# A nanobody against the acidic face of a DUF6630 protein

An aspartate juts from a helix of the target, a DUF6630 domain-containing protein from Micrococcales, with another aspartate and a glutamate about a turn away. Nearby loops carry more acidic residues, beside a small nonpolar patch. The binder designed against this site is a nanobody (VHH) of 126 residues.

Target sequence: MTTSSERTDRTDDWERLCSLLEPDPEVWRSVQRTLDASSLDTDPWAALLDALDESGAIACLDTGDTGDLLVDAVTALPRIARAELATGRDVDLRAVVDVDDLTAAIAAARDVLAAVGLDLLALDEGDGDEECLPLVAVARDDVAEITALVGSLGRRLLPLA

Starting binder: EVQLQASGGGLVQAGGSLRLSCAASGRTISTGFMAWFRQAPGKEREFVTAIRLLSGSTSYTDSVKGRFTISRDNAKNTVYLEMNSLKPEDTAVYYCATHKGAFDRYVGLESKYKYWGQGTQVTVSS

Predicted complex (target, then binder):
């Protein structure tokens, strides 16, 4: 079905973005169930962030949080656990624990993650209430594609450091 | 905008049951949380329970687990709180609230909820 598929090209882009952020297919299925069940135009970005959060794929930090809270949240992310399983080695964020400034703690965590092929990105909720800084762990090789997809979908990533 | 109407409160003896309703009007809410908070006389408002609107996942403060059940009826844009085995310490004004972008970390923080109902009084006599 080509003409209807062209109007759903954004759906394919949302699915690709979702899989780059979290490859567990249940996350996309959860998003898709939400979009299919609503007769209103539920914002796919909001549905995606909500599904990622429920799956544990978001580390949500306040500006007053410190390195110990950042490390606790990041080490709980599924992508970190998968990287540790794949390499047989822990991702060692202990040096970040004592960094009091959140911006500096995130930069330090990103340096550690880079050594194992990972990065952190901040997703922008877009509603202006600034509830938290929602961090997601991704493959470094995917950052350019994620950034391009987010931009083409009319959304943005929050700058880090 | 979203407007919330809480109802169903009343006077009940300890061990009794009540069912609260929170009807949302205005814009349909499909993401985030709907939650119940309560405020006892002379105390700060505290989190009771919430339901994630997308998945139906629920969370409860420890003191009500096993006694309270939150549920939703999406067709009626309404959330319910079934309260069983009520105790005098459950006496409070119960408020429903909603937060479009709530993350699990903040589900219990009242400052993250943007829209609030007026509240409904629950009184549990000993």
């Amino acid at each position: 079905m080509t003409t209807s598929s062209e109007r759903t090209d954004r759906t394919d882009d949302w699915e690709r973005l979702c899989s780059l952020l979290e490859p567990d297919p249940e996350v996309w299925r959860s998003v898709q169930r939400t979009l299919d069940a609503s007769s209103l135009d539920t914002d796919p970005w909001a549905a995606l962030l909500d599904a990622l959060d429920e799956s544990g794929a978001i580390a949500c930090l306040d500006t007053g949080d410190t390195g110990d809270l950042l490390v606790d949240a990041v080490t709980a992310l599924p992508r970190i656990a998968r990287a540790e399983l794949a390499t047989g080695r822990d991702v060692d964020l202990r040096a970040v624990v004592d960094v009091d400034d959140l911006t500096a703690a995130i930069a330090a965590a990103r340096d550690v993650l880079a050594a194992v092929g990972l990065d952190l990105l901040a997703l922008d909720e877009g509603d202006g209430d600034e509830e938290c800084l929602p961090l997601v762990a991704v493959a470094r090789d995917d950052v350019a594609e994620i950034t391009a997809l987010v931009g083409s979908l009319g959304r943005r990533l929050l700058p880090l450091a | 905008e979203v407007q919330l109407q809480a109802s169903g409160g009343g006077l009940v003896q300890a061990g009794g049951s009540l069912r609260l309703s929170c009807a949302a009007s205005g814009r349909t809410i499909s993401t985030g949380f709907m939650a119940w908070f309560r405020q006892a006389p002379g105390k700060e408002r505290e989190f009771v329970t919430a339901i994630r609107l997308l998945s139906g996942s629920t969370s409860y403060t420890d003191s009500v687990k096993g006694r309270f059940t939150i549920s939703r009826d999406n067709a009626k844009n309404t959330v319910y709180l079934e309260m069983n085995s009520l105790k005098p310490e459950d006496t409070a004004v119960y408020y429903c609230a909603t937060h479009k972008g709530a993350f699990d970390r903040y589900v219990g923080l009242e400052s993250k909820y943007k829209y609030w109902g007026q509240g409904t009084q629950v009184t549990v006599s000993s």

All structures and outcomes here are computed rather than measured, with each effect judged by comparing predicted interfaces. Residues are numbered sequentially along each chain, not by an antibody scheme. Each trial makes its replacements in the template, meaning the best design so far.

## The acidic helix and its neighbouring loops

Binder Arg52, in CDR2, forms salt bridges with target Asp50 and Asp53, hydrogen-bonds to the Asp50 backbone and rests against Glu54. Binder Lys114, in CDR3, pairs with target Asp129. Is the R52K/K114Y variant predicted to bind more tightly than the template?

No; predicted binding is far weaker, and the binder cannot be placed reliably on the target. Lysine keeps arginine's charge but lacks its branched hydrogen-bonding group, while tyrosine cannot form a salt bridge. Either loss could be responsible.

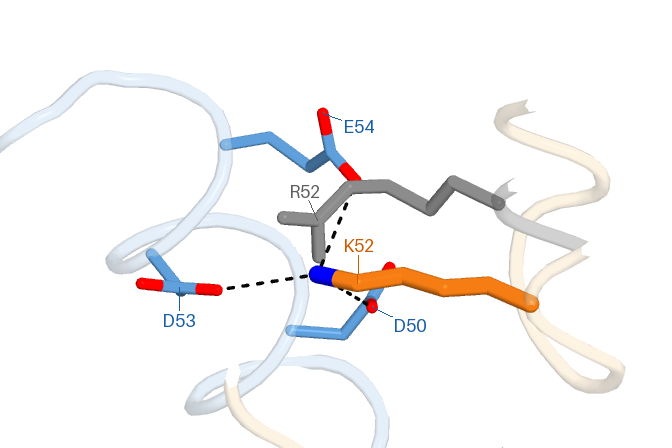
R52K beside target Asp50, Asp53 and Glu54, with the old side chain in gray, the new one in orange and target residues in blue. Throughout, dashed lines are the polar contacts of just the one model drawn; the text goes by what most predictions agree on, which may be fewer bonds.

Binder Lys112, in CDR3, makes a salt bridge with Asp62 in a target loop. Would you expect K112M to destabilise the complex?

Yes, the complex is likely much less stable, and no trustworthy arrangement emerges. Methionine has a similar length but no charge, which suggests that the lysine's amino group matters against this acidic surface.

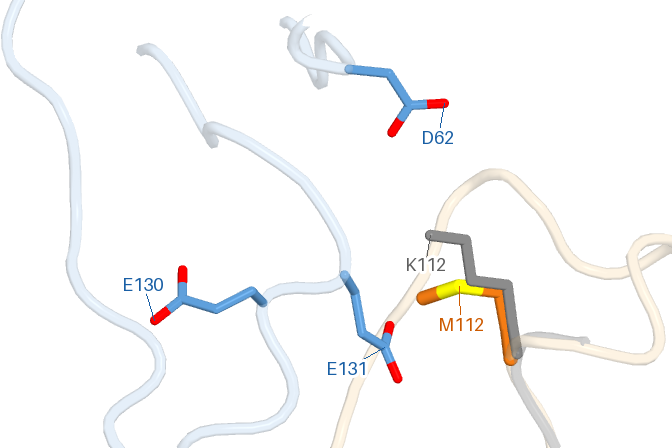
K112M, with the variant laid onto the earlier design's pose, near target Asp62, Glu130 and Glu131.

R52T puts a short polar side chain in place of the binder arginine that bridges target Asp50 and Asp53. If your budget covers only variants predicted to improve binding, does this one qualify?

It doesn't; predicted binding drops sharply, and the binder's position becomes uncertain. This single replacement isolates the arginine's importance. Threonine probably has neither the reach nor the charge to hold both aspartates.

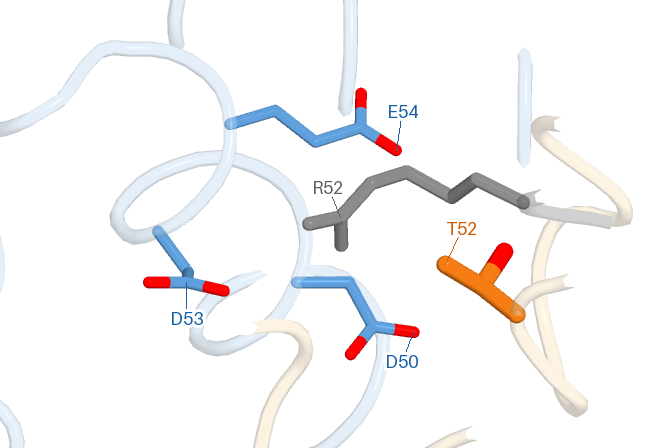
R52T with target Asp50, Asp53 and Glu54.

R52H offers an imidazole ring to the same acidic cluster that binder Arg52 contacts. Is this variant expected to retain less affinity than the template?

Yes, it is expected to retain far less, and its contacts cannot be assigned with confidence. Histidine can donate a hydrogen bond, but it is shorter than arginine and mostly uncharged at neutral pH, so it probably cannot replace the salt bridges.

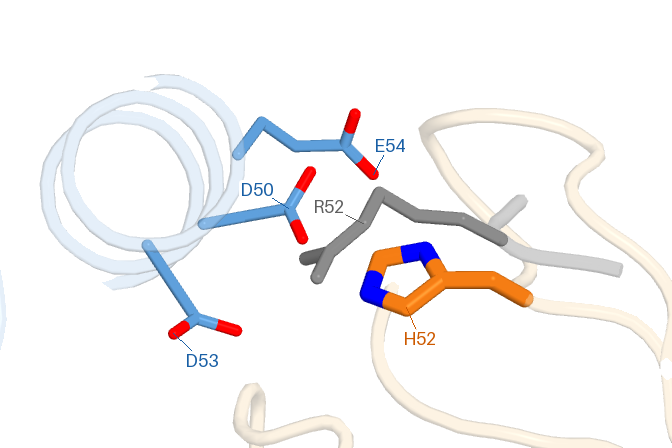
R52H with target Asp50, Asp53 and Glu54.

G32K/R52N adds a positive charge at binder Gly32, a CDR1 residue with no lasting target contact, and exchanges the helix-binding arginine for a neutral amide. True or false: relative to the template, this pair would favor predicted binding?

False; it would strongly disfavor it, leaving no dependable model of the complex. Preserving the binder's net charge is apparently not enough, although the lysine's own effect cannot be separated out. The starting design remains the template.

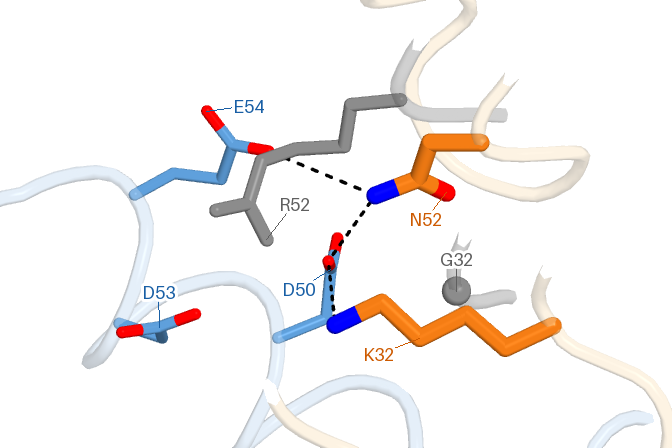
R52N and G32K, with target Asp50, Asp53 and Glu54.

## CDR3 between helix and loop

Binder Gly101 only grazes target Glu125 and Glu131. Would G101R strengthen the binder's modelled grip?

No, predicted binding stays roughly where it was, and the replacement is not kept. The arginine forms a salt bridge with target Glu125 and lies against Asp53, Cys60 and Cys132. However, binder His99 loses contact with target Glu131, and binder Lys114 loses its bridge to target Asp129. The gains and losses may cancel.

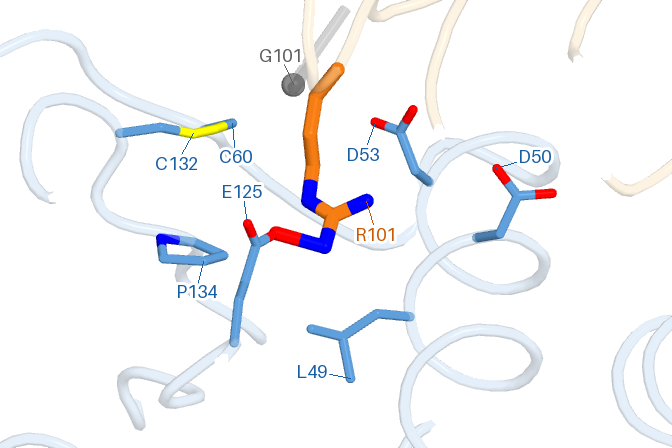
G101R, with the old binder laid onto the new pose, among target residues including Asp53, Cys60, Glu125 and Cys132.

Binder Asp104 hydrogen-bonds through its backbone to target Asp53, while their negative charges sit close together. Is the D104E variant predicted to bind more tightly than the template?

Yes, predicted binding is tighter, and this variant becomes the template. The glutamate keeps both the hydrogen bond and the proximity of like charges, but now also nestles against target Asp53. Binder Arg52 and Ala102 gain packing with that aspartate too, and the arginine adds a salt bridge to target Glu54. Binder Phe103 gives up its packing with target Asp53, Ile58 and Cys60. Since the charge is unchanged, the longer side chain probably helps by letting its neighbours settle differently.

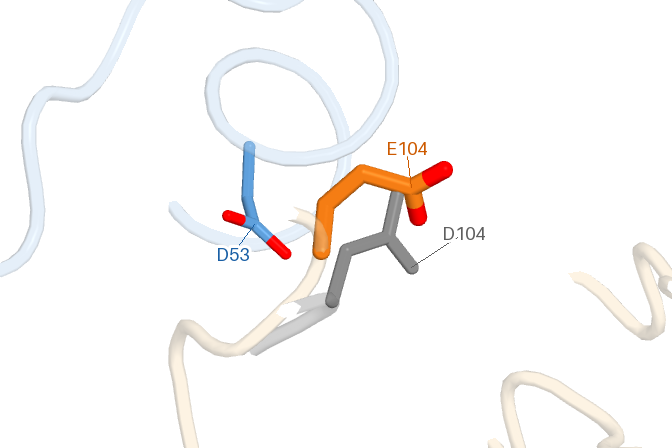
D104E next to target Asp53.

## CDR1 and the nonpolar contacts

Binder Ser30, in CDR1, has no consistent contact with the target. Would you expect S30T to destabilise the complex?

No, stability likely stays the same, and serine is retained. Threonine finds no steady partner either, so its extra methyl group presumably has little to act on.

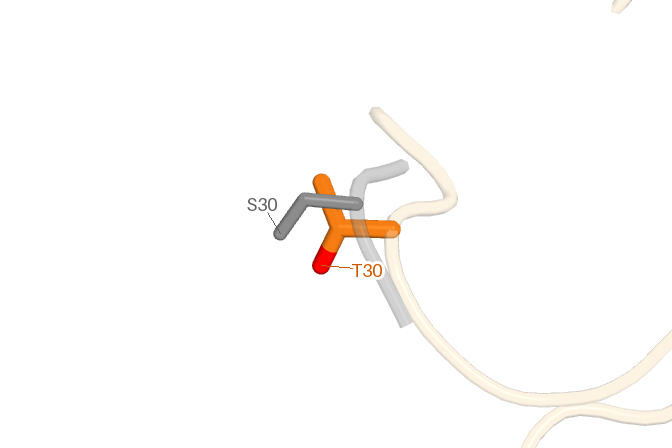
S30T, with no target residue close enough to be drawn.

Binder Leu54, in CDR2, sits against target Thr34, Thr42, Ala47 and Asp50. In this template, binder Phe103 makes a backbone hydrogen bond to target Asp53. On a budget reserved for predicted improvements, does L54S/F103G qualify?

It doesn't; predicted binding falls a long way. The serine hydrogen-bonds to target Asp50, and the glycine preserves the backbone bond. The binder shifts, bringing its Thr31 against target Asp50 and taking its Ala102 off target Cys60. Removing two large nonpolar side chains probably costs buried surface, and glycine may loosen CDR3, but neither replacement can be blamed alone.

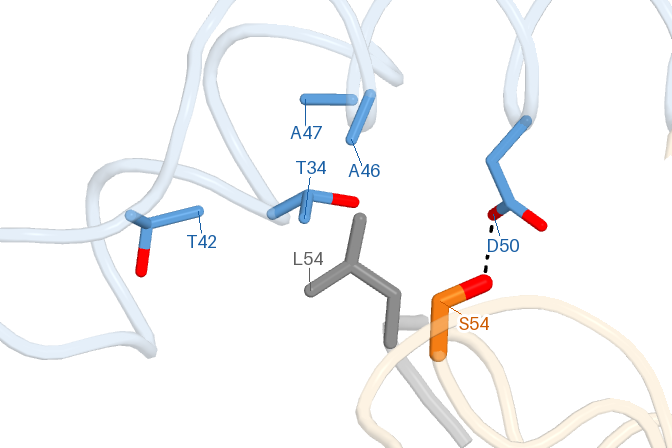
L54S among target Thr34, Thr42, Ala46, Ala47 and Asp50.

Binder His99 just brushes target Asp129. Binder Ala102 lies against target Asp53, Ile58 and Cys60, with a backbone hydrogen bond to Glu125. Is the H99K/A102V variant expected to retain less affinity than the template?

No, it is expected to hold more, and both replacements enter the template. The lysine forms a salt bridge with target Glu131, while the valine keeps the backbone bond and meets target Leu49 and Asp50. As the pose shifts, binder Phe103 regains its packing with target Asp53, Ile58 and Cys60 but loses its backbone bond to Asp53. Binder Arg52 loses the contacts it gained with D104E. The new charge pair and the reseated nonpolar residues may both contribute; the trial does not separate them.

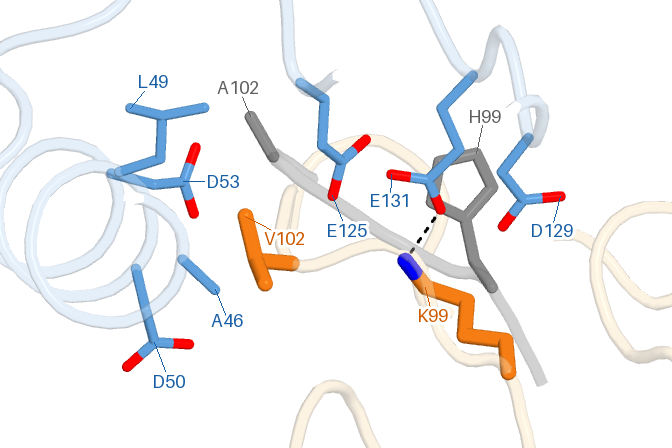
A102V and H99K among target residues including Leu49, Asp50, Glu125, Asp129 and Glu131.

## The CDRs around the target helix

Binder Arg52 still bridges target Asp50 and Asp53. Binder Tyr106, in CDR3, leans on target Cys60, Glu131 and Cys132 and hydrogen-bonds to the Asp62 backbone. True or false: relative to the template, R52E/Y106W would favor predicted binding?

False; it would disfavor it. The binder adopts a different pose, in which the glutamate has no lasting contact and the tryptophan touches and hydrogen-bonds to target Asp50. Repulsion between the new glutamate and the acidic helix is a plausible cause, though the bulkier ring may contribute.

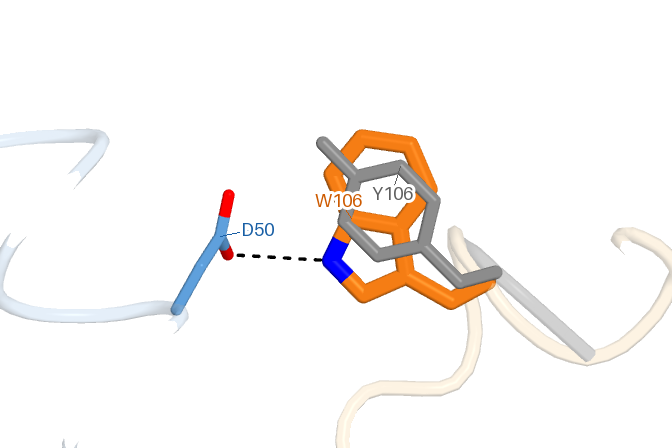
Y106W near target Asp50, with the old binder laid onto the new pose.

Binder Ser30 still lacks a regular target partner in the template that now carries H99K/A102V. Would S30T strengthen the modelled grip here?

No, predicted binding stays about level, and the template is unchanged. The threonine skims target Thr42, apparently too lightly to matter.

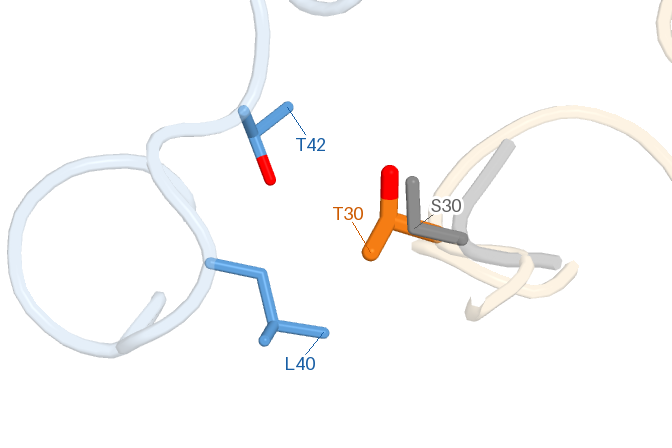
S30T near target Leu40 and Thr42.

Binder Thr31, in CDR1, makes glancing contact with target Ala46. Binder Val102 rests on target Leu49 and Asp50 and bonds through its backbone to Glu125. Is the T31V/V102K variant predicted to bind more tightly than the template?

No; predicted binding is weaker. Binder Val31 only grazes target Ala46 and Asp50. The lysine lies along target Ala46, Leu49 and Asp50, with a salt bridge to Glu125 and a backbone hydrogen bond to Glu131. These contacts look favorable and do not explain the decline.

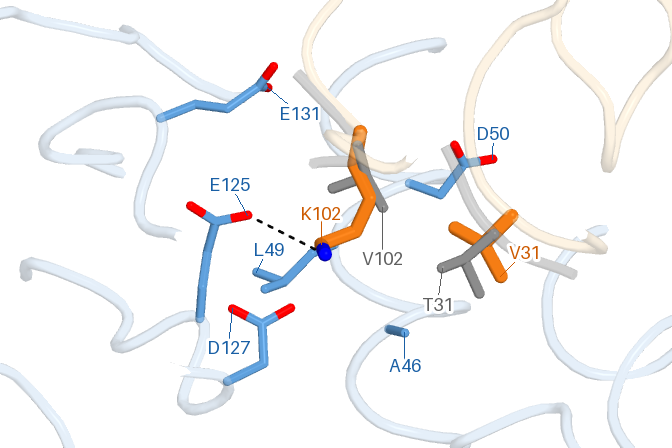
V102K and T31V among target residues including Ala46, Leu49, Asp50, Glu125 and Glu131.

Binder Arg52 holds both the side chain and backbone of target Asp50, as well as pairing with Asp53. Would you expect R52K alone to destabilise the complex?

Yes, the complex is likely destabilised by a wide margin. The lysine bridges target Asp50 and Glu54 but lacks the Asp53 bridge and the backbone hydrogen bond. Nearby packing rearranges, with binder Phe103 leaving target Glu131 and meeting Leu49. Charge alone seems insufficient here; arginine's reach and flat guanidinium group probably matter as well.

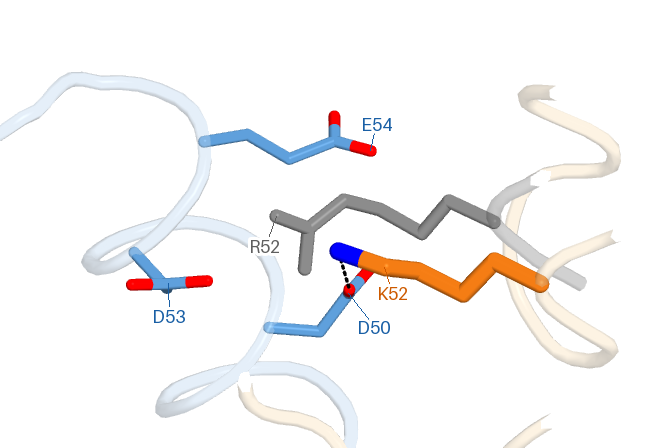
R52K with target Asp50, Asp53 and Glu54.

R52K/V102N combines that replacement of the bridging arginine with a polar amide where binder Val102 meets target Leu49 and Asp50. If only predicted gains earn a place in the budget, does this pair qualify?

It doesn't; predicted binding goes down steeply, and the binder has no reliable placement. R52K could account for a large loss by itself, so the asparagine's effect is unknown.

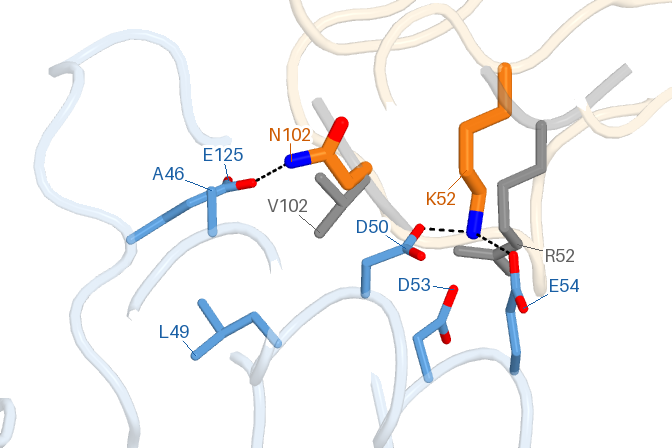
R52K and V102N with target Ala46, Leu49, Asp50, Asp53, Glu54 and Glu125.

## The whole interface

The best design carries H99K/A102V/D104E. Its interface is modelled with confidence, and it is predicted to bind far better than the starting design.

Final binder: EVQLQASGGGLVQAGGSLRLSCAASGRTISTGFMAWFRQAPGKEREFVTAIRLLSGSTSYTDSVKGRFTISRDNAKNTVYLEMNSLKPEDTAVYYCATKKGVFERYVGLESKYKYWGQGTQVTVSS

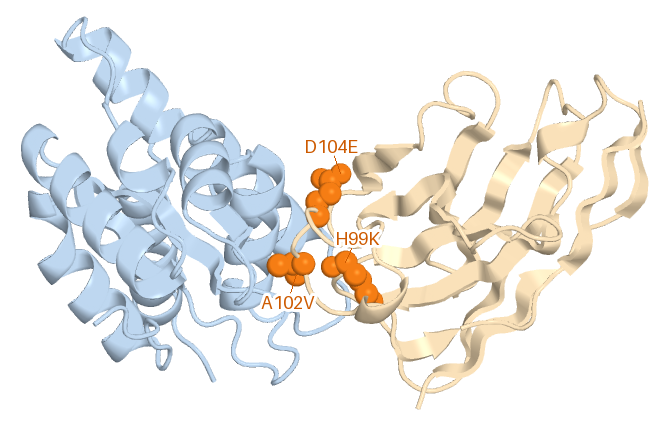
The final complex, with the target in pale blue, the binder in pale orange and the side chains changed by H99K/A102V/D104E as orange spheres.

The predictions most clearly favor arginine at binder position 52, spanning target Asp50 and Asp53. Beside it, binder Leu54 supplies nonpolar packing, while the hydroxyl-bearing Ser55 and Ser57, neither of them varied, hydrogen-bond to target Glu54.

In CDR3, they favor a nonpolar centre ringed by positive charge. Binder Val102 meets target Leu49, and the binder's aromatic Phe103 and Tyr106 cover the patch around target Cys60 and Cys132. Binder Lys99 pairs with target Glu131, whose backbone now accepts a hydrogen bond from binder Lys112. Binder Lys100 and Arg105, also untested, pair with target Asp127 and Asp65 respectively. At binder position 104, glutamate is preferred to aspartate.

The predictions argue against replacing binder Arg52, even with lysine, against exchanging Lys112 for methionine, and against shrinking Leu54 and Phe103 together. Nor do they reward every new salt bridge: on this acidic target, the position and shape of a positive side chain appear to matter as much as its charge.